# Side-chain replacements in an antibody against ribosomal protein uL23

The target is uL23, a protein of the large ribosomal subunit of Thiobacillus denitrificans.

Target sequence: MGAISQERLLKVILAPVISEKSTRVADKLNQVVFRVLPDATKQEIGAAVASLFKVEVAGVQVLNVKGKVKRSGRVMGRRDSWKKAYVTLKPGQDIDFASGQ

Starting antibody Fv: VH: QVQLVQSGGEVKKPGASVKVSCKASGYTFTRRPISWVRQAPGQGLEWMGWINPRRGRTNYEQKFQGRVTMTTDTSTGTAYMELRSLTSDDTAVYYCAREALHTGYGLFISLYDVWGQGTTVTVSS VL: DIQLTQSPDSLAVSLGERATINCKSSQSLYLAFLKKNLLAWYQQKPGQPPKLLIYWASTRASGVPDRFSGSGSGTDFTLTISSLQAEDVAVYYCQQAVFSPYTFGGGTKVDIK

A model of the two together, with the target as the first chain:
């Protein structure tokens, strides 16, 4: 494990990405999807998810999502860019965002 | 009414094992993890581990790894904690406690909204 | 492991007066994912299990009297009993819920002066 501070790990995971697409990815690839800090590394994301969600992580893939121009008609602007992380869990593990109910 | 009712107190010799039960009622047992927390006489609270009854997943504090086994029986809604190779340092009141649920994210938070009454385990020669 | 240091170890307060208990964490308890400080306060009376008083550092649990309040963020947290009652004689514990092991403070015993 890298020497990543526990305080940093509390900051890198910002929100889950819950959609029909991310649910399909979880079912097929044993992956969960998060919005993360733009400067977060794969190592930091993996460590944070493992620690915070009580799981073992097999791999992390990241994607930078460029913000799109807002077309509401009244205000023209650009949404901020953000980083998406696809976190693959080791076999037999999951994170139950929707089913933790 | 949500309750956790624990088995009665026990006296054990060093080297023995103890298995404490924790019967849950008033909620769906499989929807919440159970944590075990102990308290030595005159001392503070010490987290031992949790078990998620849905799949029997566990997480143990490092000092108990290898000596503790947490299990559940979902048909009776009962959690168990077995502690092996007892020493006098294991004399304590052992509590089971239900973890809170953050409904907005379906996330279990290791905050304890319901506690069992405690089970006193005394280890003496 | 996250260390929680409570102060004072014990406290004697006259009935109706204010009691203040501090909890300091060795690292931040703020979780960006939830936008909350994952700190709880428990009350434990003799012969009883702990009872949850405060969660998210400042939210009172159901049925907890208004005289109990929590404050603070990051590493420094406070439990305040605004007007101490006889039934408030107990040991109070802070607890972090961020990382395993989910550690407790050493406790603060509150007595009537």
């Amino acid at each position: 494990m890298g020497a990543i501070s526990q305080e940093r790990l509390l900051k890198v995971i910002l929100a889950p990405v819950i959609s029909e697409k991310s649910t399909r990815v979880a079912d097929k690839l044993n992956q969960v999807v998060f919005r993360v800090l733009p400067d977060a590394t794969k190592q930091e994301i993996g460590a944070a998810v493992a620690s915070l969600f009580k799981v073992e992580v097999a791999g992390v893939q990241v994607l930078n999502v460029k913000g799109k121009v807002k077309r509401s008609g009244r205000v023209m602007g650009r949404r901020d860019s953000w980083k998406k992380a696809y976190v693959t869990l080791k076999p037999g593990q999951d994170i139950d965002f929707a089913s933790g109910q | 009414q949500v309750q956790l009712v624990q088995s009665g107190g026990e006296v054990k010799k060093p080297g023995a094992s103890v298995k404490v039960s924790c019967k849950a009622s008033g909620y769906t047992f499989t929807r919440r993890p159970i944590s075990w927390v102990r308290q030595a006489p005159g001392q503070g609270l010490e987290w031992m581990g949790w078990i998620n009854p849905r799949r029997g997943r566990t997480n143990y504090e490092q000092k108990f790894q290898g000596r503790v086994t947490m299990t559940t029986d979902t048909s009776t809604g009962t959690a168990y904690m077995e502690l092996r190779s007892l020493t006098s340092d294991d004399t304590a009141v052992y509590y089971c406690a239900r973890e809170a649920l953050h409904t907005g994210y379906g996330l279990f938070i290791s905050l304890y909204d319901v506690w069992g009454q405690g089970t006193t385990v005394t280890v003496s020669s | 492991d996250i260390q929680l240091t409570q102060s004072p170890d014990s406290l004697a307060v006259s009935l109706g007066e204010r009691a203040t208990i501090n909890c300091k964490s060795s690292q931040s308890l703020y979780l960006a994912f939830l936008k909350k400080n994952l700190l709880a306060w428990y009350q434990q009376k003799p012969g009883q299990p702990p009872k949850l008083l405060i969660y998210w550092a400042s939210t009172r649990a159901s049925g907890v009297p208004d005289r109990f309040s929590g404050s603070g963020s990051g590493t420094d947290f406070t439990l305040t009993i605004s007007s101490l009652q006889a039934e408030d004689v107990a040991v109070y514990y802070c607890q972090q819920a961020v990382f395993s092991p989910y550690t407790f403070g050493g406790g603060t015993k509150v007595d009537i002066k």

Numbering runs sequentially along each chain. The light chain meets the target from Gln6 to Pro16 and around Leu52 and Phe53, while the heavy chain faces Lys54 and the C-terminal tail. All structures and outcomes here are computed, and none has been confirmed by experiment. Each variant is built on and compared with the baseline, the best design so far.

## Heavy G104K and G106D

This variant's affinity is estimated to be higher than the starting design's. Both CDR-H3 glycines had little or no contact. Now heavy Lys104 grazes target Ala98, and heavy Asp106 packs against Asp96 and Ala98, despite sharing Asp96's negative charge. Added contact or a stiffer loop may help, but neither replacement can be credited alone. Both enter the baseline.

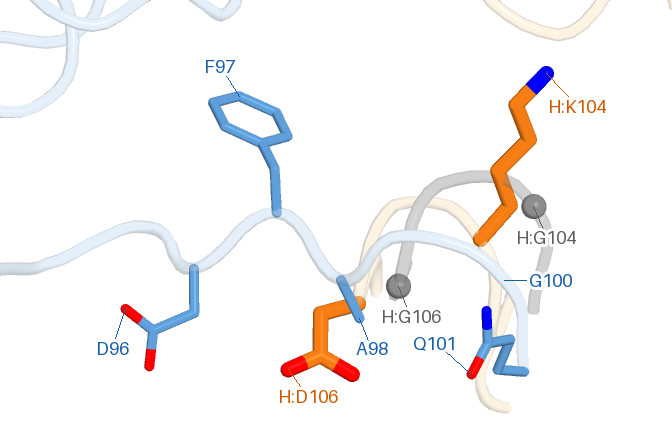
Heavy G104K and G106D near target Asp96, Phe97 and Ala98, with old side chains gray, new ones orange and target residues blue. The close-ups each come from a single predicted structure, whose polar contacts are dashed; the description keeps to bonds found in a majority of the models.

## Heavy W50Q and light L31A

Once these replacements are in the sequence, predicted affinity is lower. Heavy Trp50 packed against target Lys54, and light Leu31 against Leu10 and Leu52. The smaller side chains only brush Lys54 and Leu10, so lost nonpolar contact at either site is a likely cause.

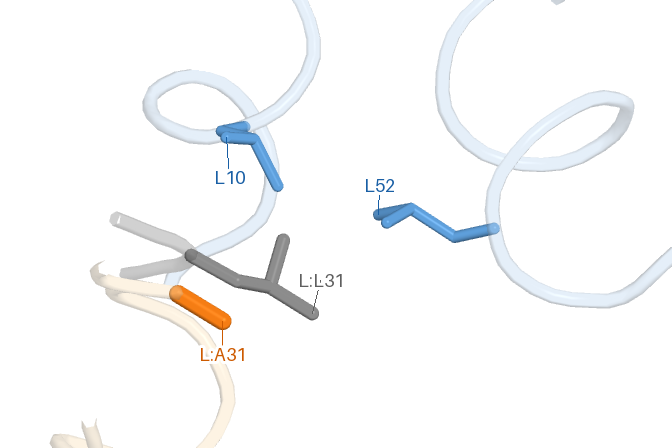
Light L31A beside target Leu10 and Leu52.

## Heavy R54K

The R54K variant and the baseline are predicted to bind about equally. Heavy Arg54 in CDR-H2 forms salt bridges with target Asp94 and Asp96, whereas lysine keeps the charge but finds no steady partner. These bridges apparently add little, and arginine stays.

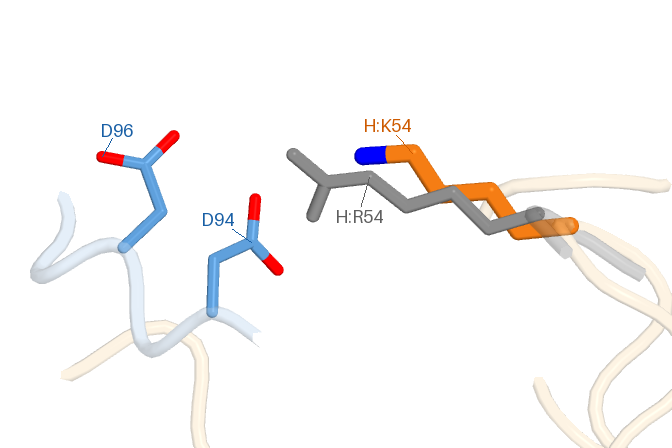
Heavy R54K near target Asp94 and Asp96.

## Light L29F

For L29F, we'd expect binding on par with the baseline's. Leucine and phenylalanine at this CDR-L1 position both just skim target Leu10, so the ring seems to find nothing more to cover. Light Leu29 stays.

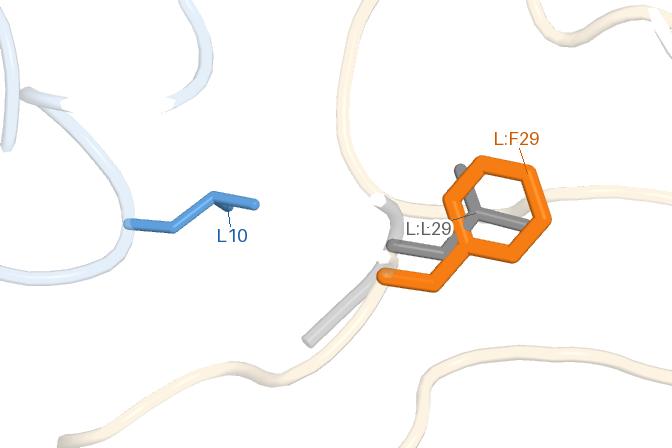
Light L29F near target Leu10.

## Light L31Y

The L31Y variant's affinity is estimated to be lower than the baseline's. Tyrosine still rests on target Leu10 and Leu52, but backbone hydrogen bonds from light Ser28 to target Glu7 and from light Phe33 to target Ile13 disappear. The larger ring may shift CDR-L1.

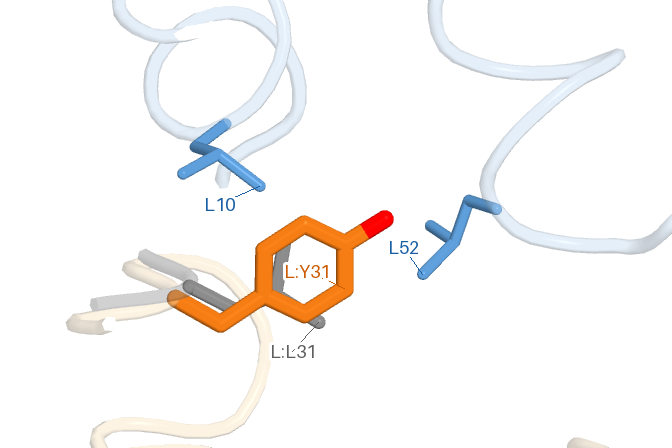
Light L31Y against target Leu10 and Leu52.

## Heavy F108N

With F108N in place, predicted affinity rises. Old and new side chains at this CDR-H3 position make only glancing contact with target Lys54, so contacts do not explain the gain. A small polar residue may suit the loop better than a little-used aromatic ring. Heavy Asn108 joins the baseline.

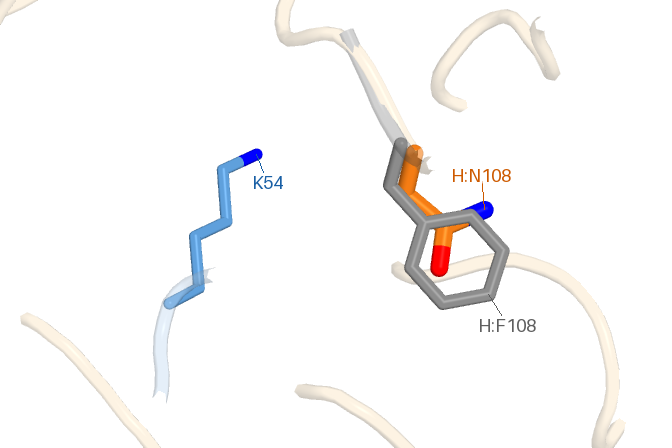
Heavy F108N near target Lys54.

## Heavy L107A and light F99L

Against the baseline, this variant is predicted to bind far more weakly. Alanine at heavy 107 keeps target Phe53 but loses Leu52. In CDR-L3, leucine at light 99 keeps target Gln6 and Leu10 but loses Leu9 and Ser51. Both replacements thin the cover over a largely hydrophobic surface, and their effects cannot be separated.

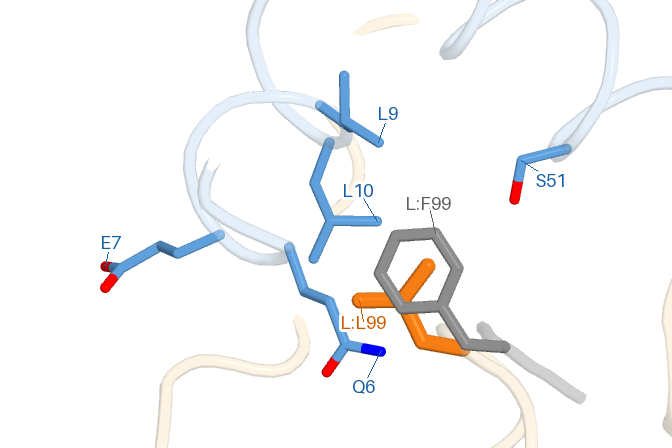
Light F99L among target Gln6, Leu9, Leu10 and Ser51.

## Light Q27T

For Q27T, expected binding is about the same as the baseline's. Light Gln27 hydrogen-bonds to target Gln6, while the shorter threonine only grazes Glu7. That bond appears dispensable, though the baseline keeps glutamine.

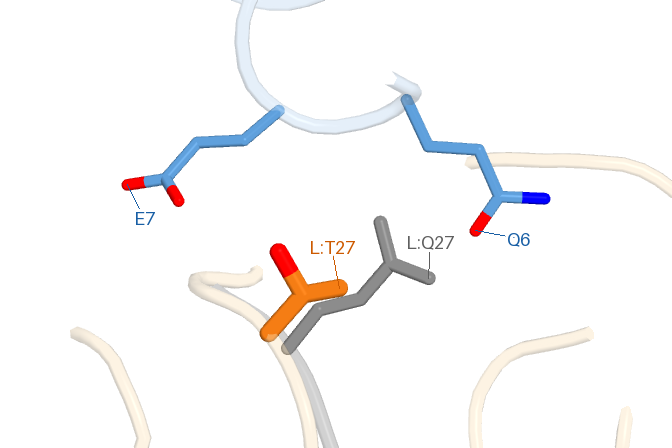
Light Q27T near target Gln6 and Glu7.

## Heavy N108T and light Y30Q

This variant's estimated affinity falls below the baseline's. Heavy 108 trades faint contact with target Lys54 for faint contact with Leu52 and Phe53, and light 30 still just brushes Leu10. Elsewhere, heavy Arg55 and Arg57 shift from target Gly92, Gln93 and Lys54 toward Val55 and Glu56. That arrangement may fit less well, but either replacement could be responsible.

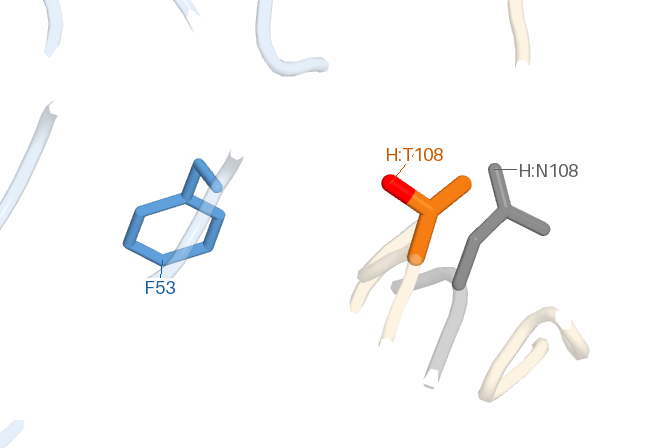
Heavy N108T near target Phe53.

## Light S28N and L31Y

Once both are in the sequence, predicted affinity is essentially unchanged. Light Asn28 makes a backbone hydrogen bond to target Glu7, where serine only packed. Light Tyr31 covers Leu10 and Leu52 as leucine did, and light Leu34 also reaches Leu52. Since L31Y alone scored worse on the earlier baseline, Asn28 may compensate for it. Neither is kept.

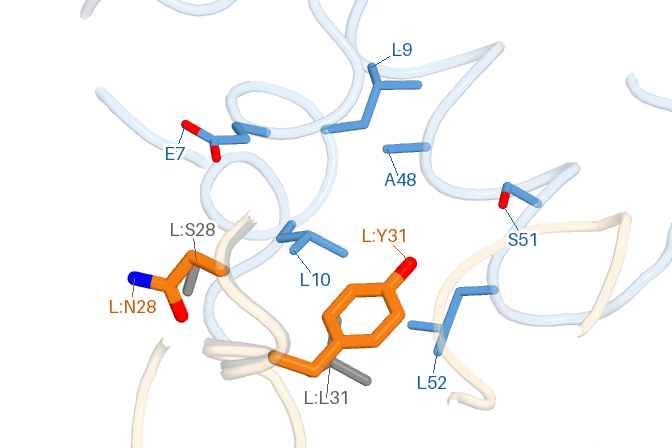
Light S28N and L31Y with target Glu7, Leu10 and Leu52.

## Heavy K104H and N108Y

Compared with the baseline, this variant binds far more weakly in the prediction. Heavy Lys104 skimmed target Phe97, Gly100 and Gln101, and histidine skims Ala98 instead. Heavy Tyr108, like asparagine, hardly meets Lys54. Such faint contacts do not explain the drop. The lost positive charge or the return of a ring at 108 may unsettle CDR-H3.

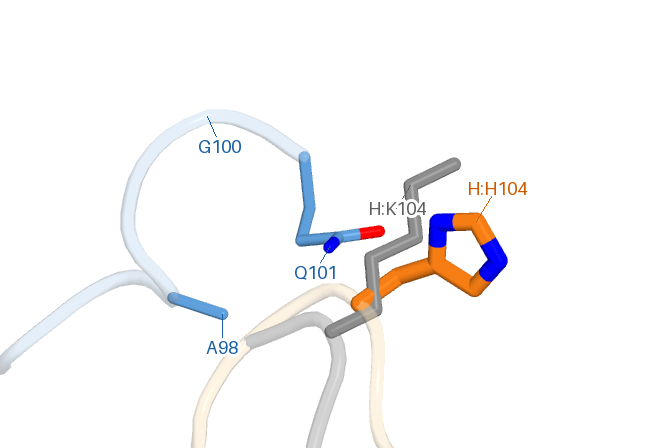
Heavy K104H near target Ala98, Gly100 and Gln101.

## Heavy R54N and light F33V

For this pair, we'd expect weaker binding than the baseline's. Heavy Asn54 gives up the salt bridge to target Asp94. Light Val33 keeps the backbone bond to Ile13 and packs along Ile13 to Ala15, but cannot reach Pro16, Phe34, Leu52, Phe53 or Phe97 as phenylalanine did. Because R54K lost the bridge without evident cost, the missing ring is the likelier cause.

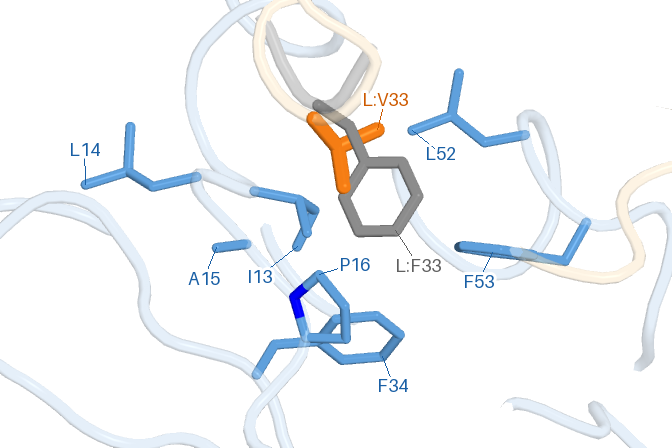
Light F33V facing target Ile13, Ala15, Pro16, Phe34, Leu52 and Phe53.

## Heavy R57H

The R57H variant's affinity is estimated to be close to the baseline's. Heavy Arg57 hydrogen-bonds to target Gln93 and the Lys54 backbone, whereas histidine merely brushes Gly92 and Gln93. A new backbone bond between heavy Lys104 and target Ala98 may offset the loss. Arginine stays.

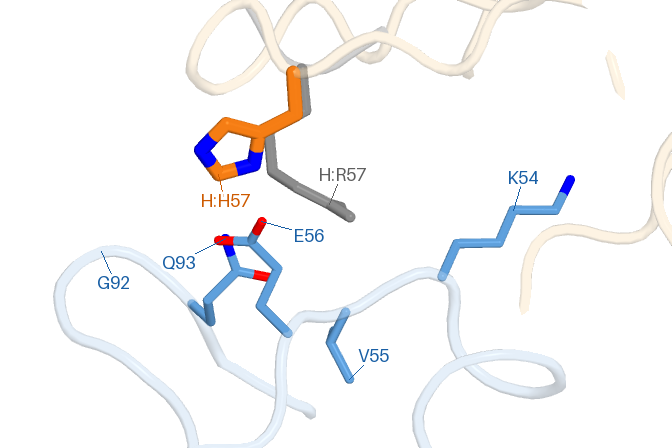
Heavy R57H near target Lys54, Gly92 and Gln93.

## Light F33Q

With F33Q in the sequence, predicted affinity is far lower. Light Phe33 fills the hydrophobic pocket lined by target Ile13, Pro16, Phe34 and Phe53. With glutamine, the binding pose is too uncertain to describe contacts. A polar amide is probably a poor substitute for a ring on this nonpolar surface.

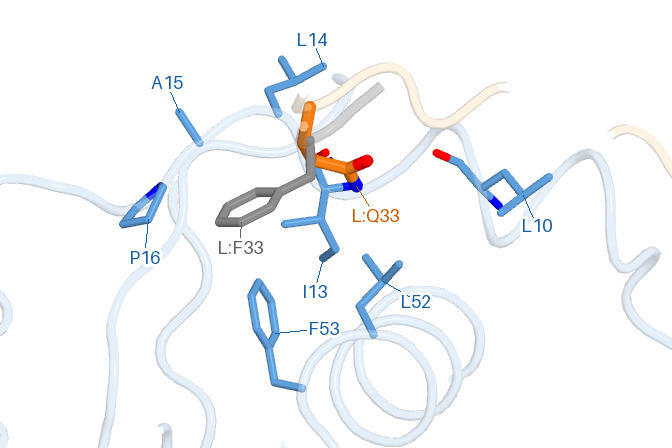
Light F33Q with target Ile13, Pro16, Leu52 and Phe53.

## Heavy D106G and light Y30S

Of this variant and the baseline, the variant is predicted to bind more weakly. Glycine at heavy 106 removes the like charge beside target Asp96, and light Ser30 grazes Leu10 as tyrosine did. Light Phe33 also loses contact with target Leu52. Either replacement may loosen its loop enough to outweigh any relief from repulsion.

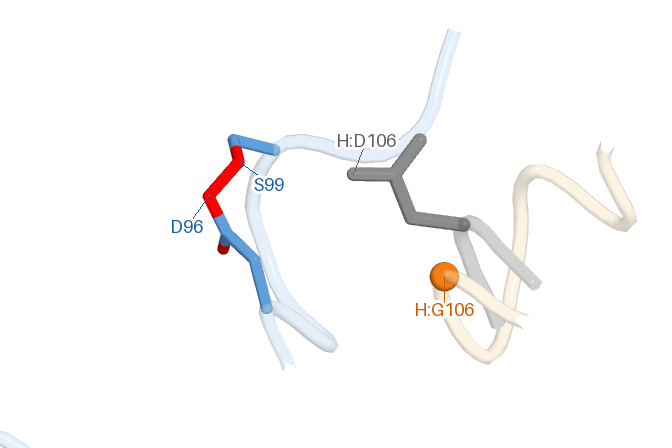
Heavy D106G near target Asp96 and Ser99.

## Light A32V

For A32V, we'd expect stronger binding than the baseline's. Light Ala32 makes a backbone hydrogen bond with target Leu10 and packs against Lys11. Valine keeps these and adds packing on Leu10, so its extra methyl groups plausibly fill spare room. The replacement is kept.

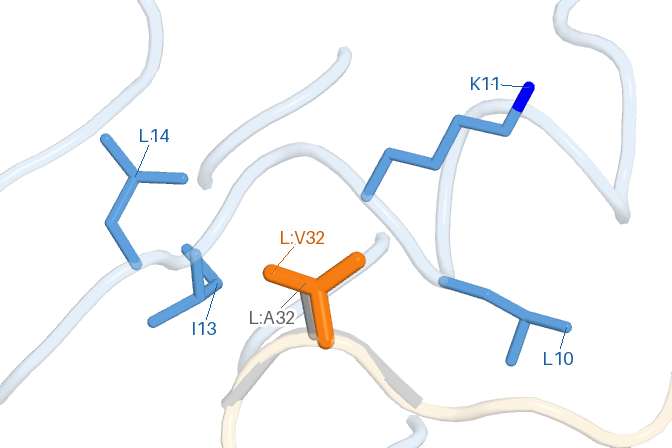
Light A32V against target Leu10 and Lys11.

## The resulting design

The best design carries heavy G104K, G106D and F108N with light A32V. Its interface is modelled with confidence, and it is predicted to bind far better than the start.

Final sequence: VH: QVQLVQSGGEVKKPGASVKVSCKASGYTFTRRPISWVRQAPGQGLEWMGWINPRRGRTNYEQKFQGRVTMTTDTSTGTAYMELRSLTSDDTAVYYCAREALHTKYDLNISLYDVWGQGTTVTVSS VL: DIQLTQSPDSLAVSLGERATINCKSSQSLYLVFLKKNLLAWYQQKPGQPPKLLIYWASTRASGVPDRFSGSGSGTDFTLTISSLQAEDVAVYYCQQAVFSPYTFGGGTKVDIK

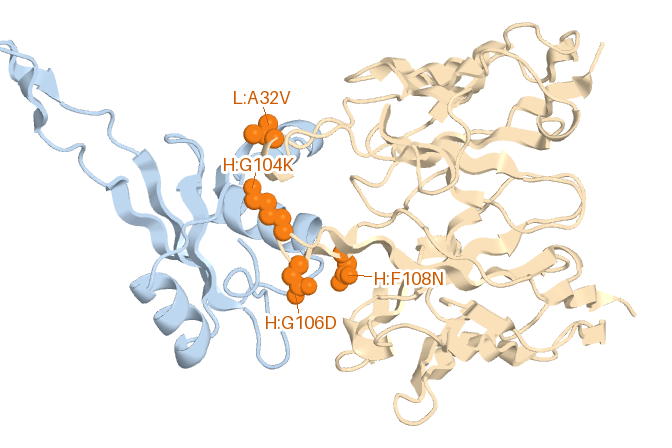
The final complex, with the target pale blue, the antibody pale orange and side chains that differ from the start as orange spheres.

## What this target wants

The predictions favor close nonpolar cover of target Leu10, Leu52, Phe53 and the pocket around Pro16 and Phe34. That means phenylalanine at light 33, leucine at light 31 and valine at light 32. Light Phe99, heavy Leu107 and heavy Trp50 also look worth keeping, though each was replaced only as part of a pair. Heavy Trp50, Glu99 and Ser110 surround target Lys54, the last two with untested polar contacts.

In CDR-H3, the predictions favor Lys104 with Asp106, and a small polar asparagine at 108, although contacts explain these preferences poorly. Light 27 and 29 and heavy 54 and 57 each tolerate the single replacement tried. The models argue against shrinking the hydrophobic side chains, putting glutamine at light 33 and, less firmly, returning an aromatic ring to heavy 108.